Engineer: The surface this nanobody covers is mostly strand, with greasy and charged side chains side by side. It belongs to a DUF4258 domain-containing protein from Methanocella.

The target sequence is: MADFHRYPIKLSGHAAERLGERFKLYDEDEIRHYIKNAEVVDPFGKEGSIGILQCRFGDRKLRFVCKISEKVLVVITVEEY

The starting nanobody is: QVQLQESGGGLVQAGGSLRLSCAASGYTGIIDTMGWYRQAPGKEREFVAAIRIVGRTKYADSVKGRFTISRDNAKNTVYLQMNSLKPEDTAVYYCAARLLDNRDVLYWGQGTQVTVSS

Structure prediction before any mutation:
Amino acid sequence: MADFHRYPIKLSGHAAERLGERFKLYDEDEIRHYIKNAEVVDPFGKEGSIGILQCRFGDRKLRFVCKISEKVLVVITVEEY
Amino acid sequence: QVQLQESGGGLVQAGGSLRLSCAASGYTGIIDTMGWYRQAPGKEREFVAAIRIVGRTKYADSVKGRFTISRDNAKNTVYLQMNSLKPEDTAVYYCAARLLDNRDVLYWGQGTQVTVSS
């Protein structure tokens, strides 16, 4: 299992837009804090494969669809679960 | 083009179980939704179950409690565990998938026959 906690985090334009529009999360440092402290619900495998992270956001749950590419955690999209 | 290959169909007695598999290939990007539809002779194709990449599932009322959908995201493979099978479950089962980036298009497999005998 990759140690993604040490990797820089890149938000796709889609993920950033959705966080702002749907969840009113605009502060990138706050977003990165949520992601770095998220629970792993689908572990990352090989380079470039998908992993799913989950965090609490108030009484809601957010799931982040991510991949690890070249030691960067890339957040592809986010959805309320 | 997404290519979907079903397997696991066959003949089973009522009350029995089968597990269908569907592997996706031949695409770039991410498959958001994978699922199953079925079509009995002389009837319209009907929804059975779907699972999204984030793990959310949906089931037709007729299969709730008997069928379980799951997916292996690393293999882009969806499974349908079918328990307590009834003759009414007899149909060709089709795998379906939708890409995250192109939600207007639903891709279909070739289908696998499931026959439940009395």

How do they meet?

Analyst: None of these binders has been made or tested, so all structures and binding effects are predictions. Numbering is sequential along each chain, without an antibody scheme. The binder's CDR1 rests I30 against target I50 and I76. CDR2 lies across target I50, R63, V65 and E79 through Y81, and framework N73 hydrogen-bonds to target D42.

Engineer: What happens with I53F and R56Y in CDR2?

Analyst: The calculation disfavors this mutant. Binder I53 touches target I50 and V65, while binder R56 forms a salt bridge with target E79, hydrogen-bonds to the E80 backbone and leans on Y81. The mutant has no reliable placement, so extra bulk and lost charge are only possible causes.

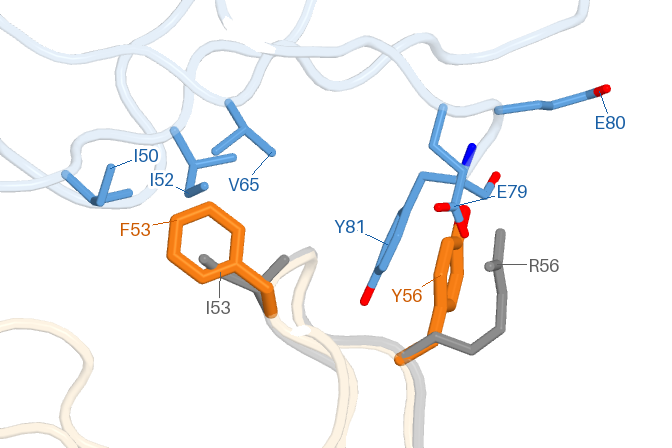
I53F and R56Y are laid onto the earlier pose near target I50, V65, E79 and Y81, with old side chains gray, new ones orange and target residues blue. These views use one predicted model apiece and draw its polar contacts as dashes; the discussion ignores those that don't recur across predictions.

Engineer: And G55Y, in the same loop?

Analyst: It is predicted to stabilize the complex greatly, and becomes the baseline. Glycine only grazes target R63 and Y81. Tyrosine lies against target V41 and D42 and hydrogen-bonds to D42, so the gain probably comes from covering new surface while supplying a polar partner.

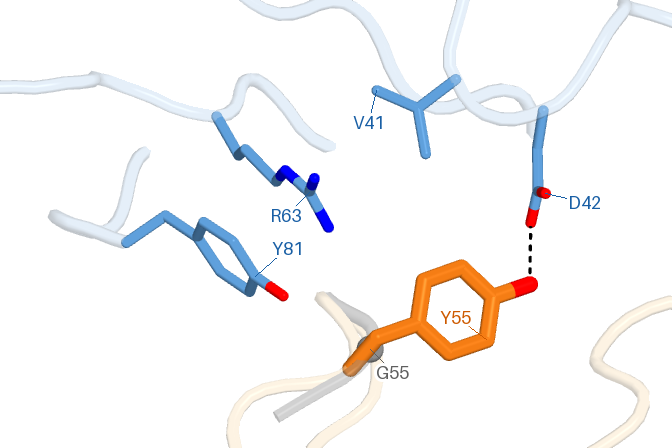
G55Y is shown with target V41, D42, R63 and Y81.

Engineer: What about Y55R?

Analyst: That is expected to hurt badly. Arginine makes a salt bridge with target D42 but loses the V41 contact. Pairing charges apparently cannot replace the ring's fit.

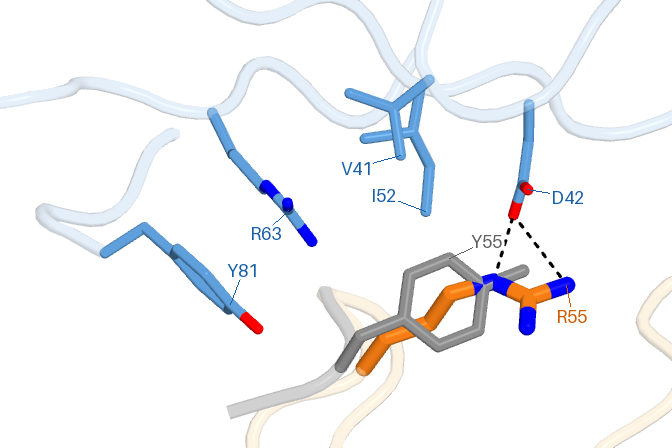
Y55R is shown with target V41, D42, R63 and Y81.

Engineer: How does Y55G fare with L100Y in CDR3?

Analyst: It is strongly disfavored by the calculation. Glycine removes the ring that meets target V41 and D42, whereas binder L100 only brushes target I76 and T77. No dependable pose emerges, but undoing the earlier gain is the likely cost.

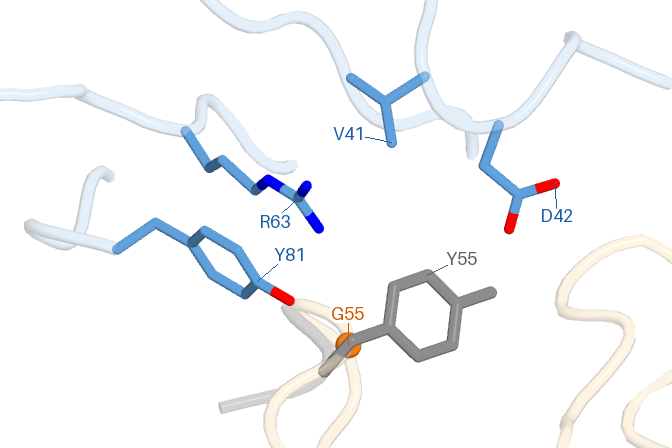
Y55G is shown with target V41, D42, R63 and Y81.

Engineer: What of D32R in CDR1 with V54Q in CDR2?

Analyst: The pair is predicted to destabilize the complex severely. Binder D32 sits near the like charge of target E79, and binder V54 touches target R63 and E79, with a backbone hydrogen bond to R63. Arginine might seem a natural partner for E79, but the mutant cannot be placed with confidence, and neither change can be blamed alone.

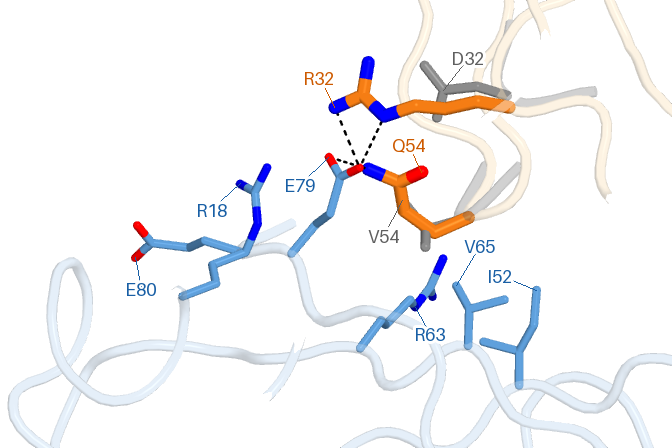
D32R and V54Q are shown with target R18, R63, V65 and E79.

Engineer: And R56F alone?

Analyst: The calculation disfavors it heavily. In this baseline, binder R56 touches target Y81 and hydrogen-bonds to the E80 backbone. Phenylalanine touches both residues but cannot donate that bond, suggesting that the polar link matters.

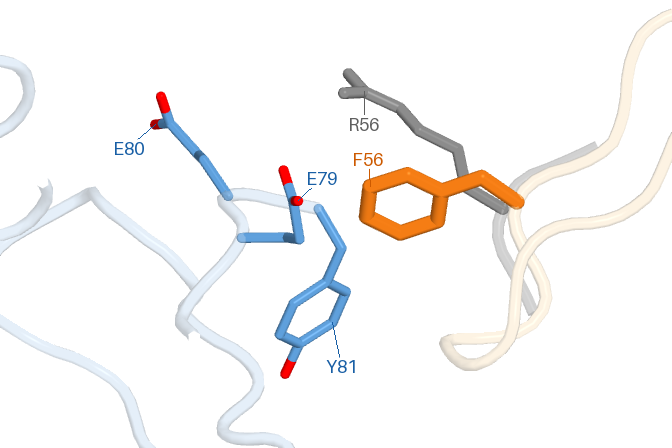
R56F is shown with target E79, E80 and Y81.

Engineer: Suppose R52D in CDR2 comes with L100Y.

Analyst: Together they are expected to hurt a great deal. Binder R52 has a salt bridge with target E79, and aspartate finds no lasting partner. Binder Y100 meets target T77, and binder R56 picks up a bridge to E79, but these apparently do not compensate.

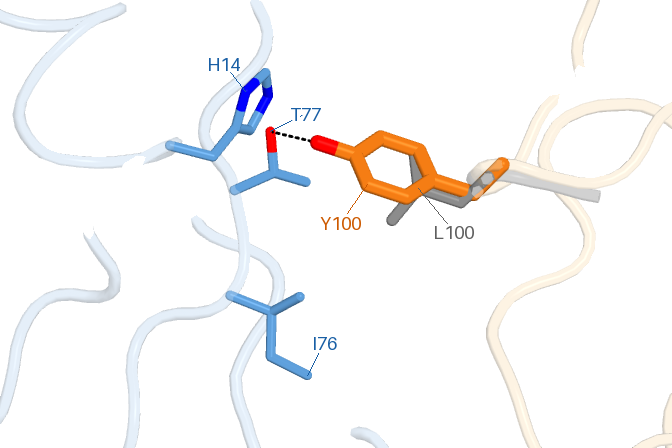
L100Y is shown with target H14, I76 and T77.

Engineer: What does I53H do?

Analyst: A large destabilization is predicted. Isoleucine sits against target V65, a nonpolar contact that may suit a polar ring poorly. That remains an inference, since the mutant's position is uncertain.

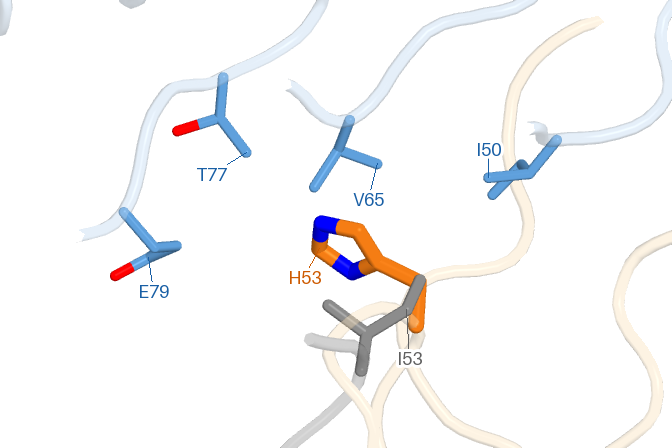
I53H is shown with target I50, V65, T77 and E79.

Engineer: And Y55G with L100F?

Analyst: This mutant is sharply disfavored by the calculation. It gives up tyrosine's hold on target V41 and D42. Without a trustworthy pose, it says little about phenylalanine near target I76 and T77.

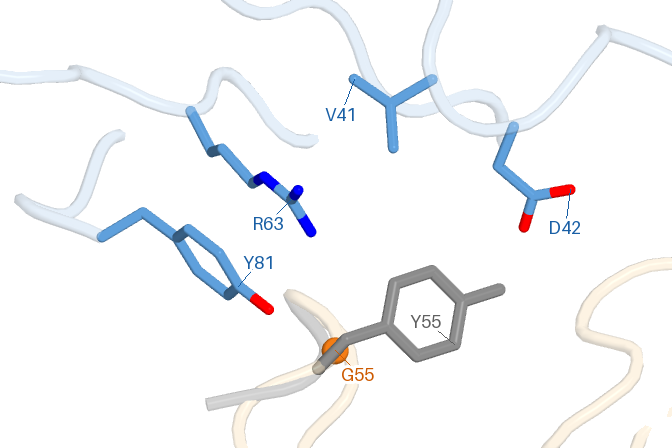
Y55G appears beside target V41, D42, R63 and Y81.

Engineer: How about V54Y?

Analyst: It is expected to hurt considerably. Tyrosine keeps the backbone bond to target R63, still touches R63 and E79, and adds Y81. These contacts do not explain the loss.

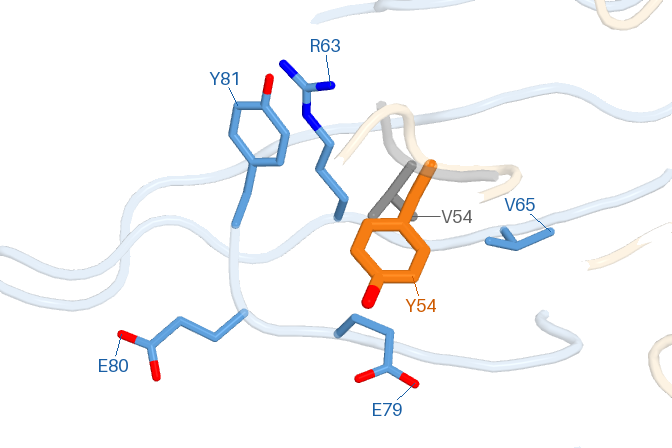
V54Y is shown with target R63, E79 and Y81.

Engineer: What about I53V with Y55I?

Analyst: They are predicted to destabilize the complex greatly. Valine shortens the side chain facing target V65, and isoleucine lacks a hydroxyl for target D42. Either could matter, and no credible pose separates them.

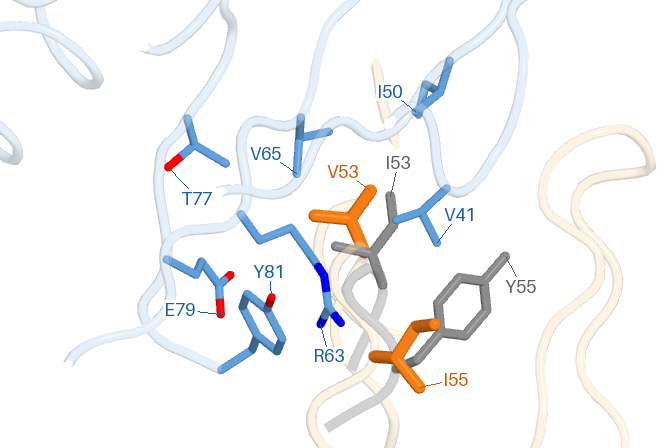
I53V and Y55I are shown with target V41, I50, R63 and V65.

Engineer: And Y55N with L100E?

Analyst: The calculation strongly disfavors the pair. Asparagine offers target V41 and D42 less reach and surface than tyrosine, while glutamate brings charge toward nonpolar target I76. Both explanations are tentative because the arrangement is unresolved.

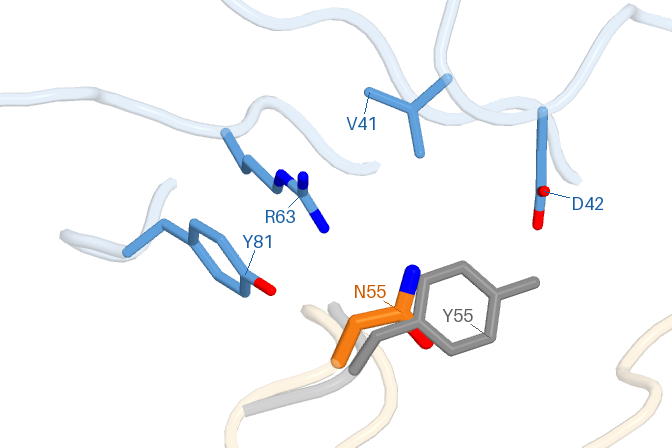
Y55N is laid onto the earlier pose beside target V41, D42, R63 and Y81.

Engineer: What does Y55D do by itself?

Analyst: It is expected to hurt severely. The ring against target V41 goes, and the hydrogen-bond donor for target D42 becomes an acid. Repulsion is plausible, though no firm pose supports it.

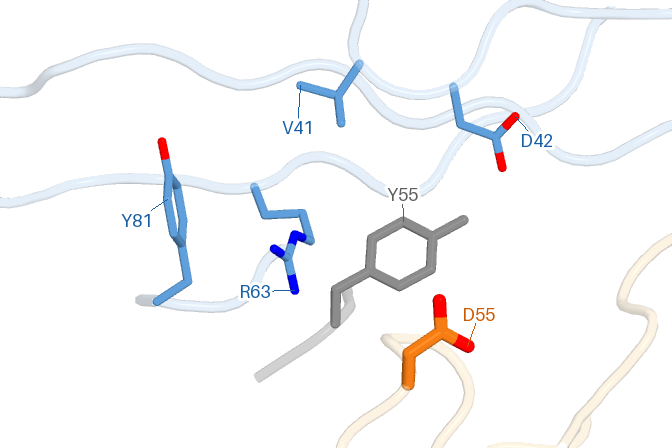
Y55D is shown with target V41, D42, R63 and Y81.

Engineer: How do D32I and V54I fare together?

Analyst: They are favored by the calculation, and join Y55 in the baseline. Binder I32 only skims target T77 and E79, but a negative charge near E79 is gone. Binder I54 keeps valine's contacts and reaches target Y81. Either change may contribute, although V54Y shows that reaching Y81 is not sufficient.

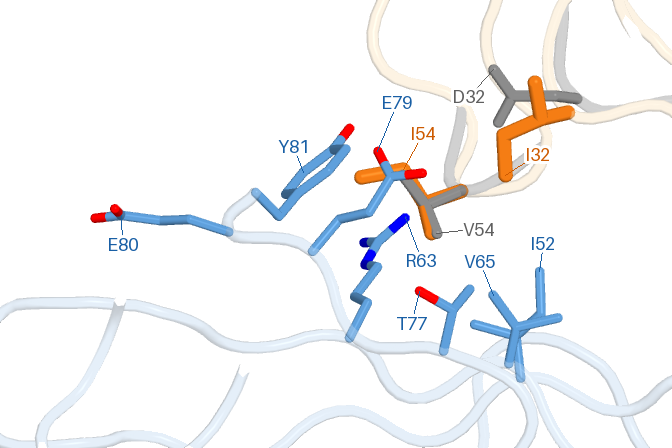
D32I and V54I are shown with target R63, T77, E79 and Y81.

Engineer: What about I30L in CDR1 with R52E?

Analyst: This mutant is predicted to destabilize the complex. Leucine retains the contacts with target I50 and I76. Glutamate loses the salt bridge to target E79, and binder L100 loses the contact it makes with target T77 in this baseline. The charge reversal is the likelier cause, though it is not isolated.

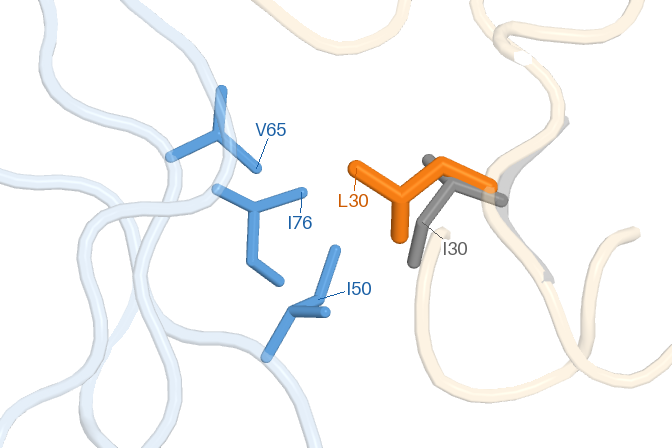
I30L is shown with target I50, V65 and I76.

Engineer: And Y55G with R56I?

Analyst: Those are expected to hurt greatly. They remove the ring on target V41 and D42 and the arginine that here bridges to target E79, bonds to the E80 backbone and touches Y81. Those losses may be why no convincing pose remains.

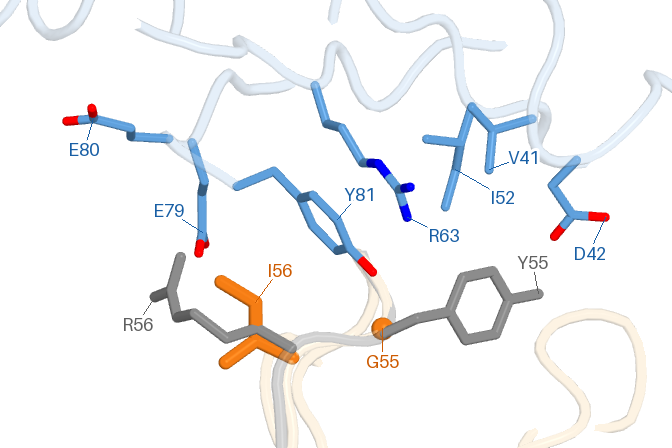
Y55G and R56I are shown with target V41, D42, E79, E80 and Y81.

Engineer: What happens with L100F and R103S, both in CDR3?

Analyst: The pair is expected to help, and both enter the baseline. Leucine touches target T77, whereas phenylalanine spans T77, I76 and H14 on a helix. Serine makes no lasting contact but removes a positive charge near target R18. Broader packing, less repulsion or both could be responsible. The earlier loss with L100F therefore probably reflects its partner, Y55G.

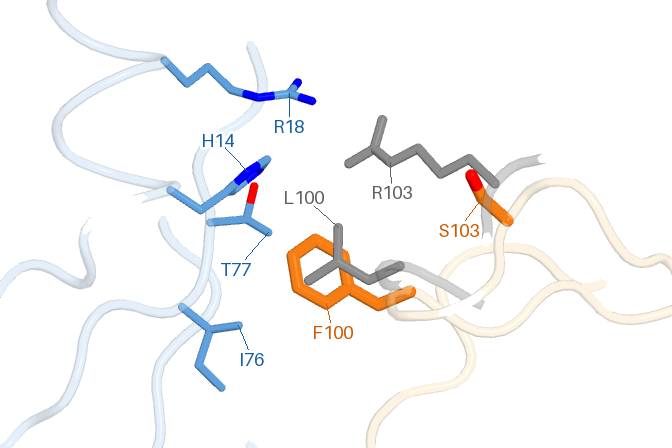
L100F and R103S are shown with target H14, R18, I76 and T77.

Engineer: And R56Y with F100A?

Analyst: The calculation disfavors them by a wide margin. Tyrosine still touches target Y81 but loses the polar links to E79 and E80, and alanine lets go of target H14, I76 and T77. Both losses may count.

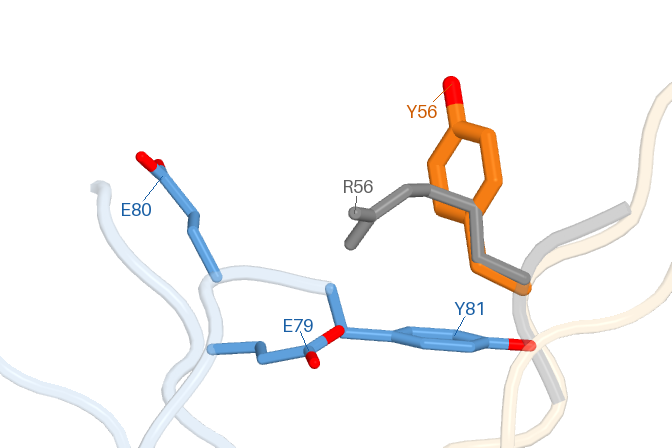
R56Y is shown with target E79, E80 and Y81.

Engineer: Which design comes out best overall?

Analyst: The one carrying D32I, V54I, G55Y, L100F and R103S. It is strongly favored over the start, with a confidently predicted interface.

Its sequence is: QVQLQESGGGLVQAGGSLRLSCAASGYTGIIITMGWYRQAPGKEREFVAAIRIIYRTKYADSVKGRFTISRDNAKNTVYLQMNSLKPEDTAVYYCAARLFDNSDVLYWGQGTQVTVSS

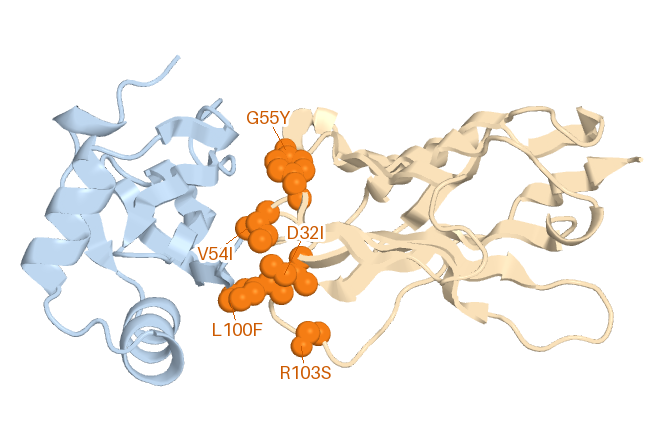
The final complex shows the target in pale blue and the binder in pale orange, with side chains that differ from the start as orange spheres.

Engineer: So what does this target want from a binder?

Analyst: The predictions favor an interface carried by CDR2. Binder Y55 supplies a ring and hydrogen bond for target V41 and D42. Binder R52 and R56 supply positive charge for target E79, with R56 also bonding to the E80 backbone. Between them, branched nonpolar I53 and I54 fit against target V65 and R63 respectively. Around that core, binder I30 covers target I50 and I76, binder N73 bonds to target D42, and aromatic binder F100 covers target H14, I76 and T77.

The favored designs also shed like charges near target E79 and R18, though always alongside another change. The predictions argue against replacing binder Y55, putting rings at binder positions 53, 54 or 56, and probably putting an acid at 52.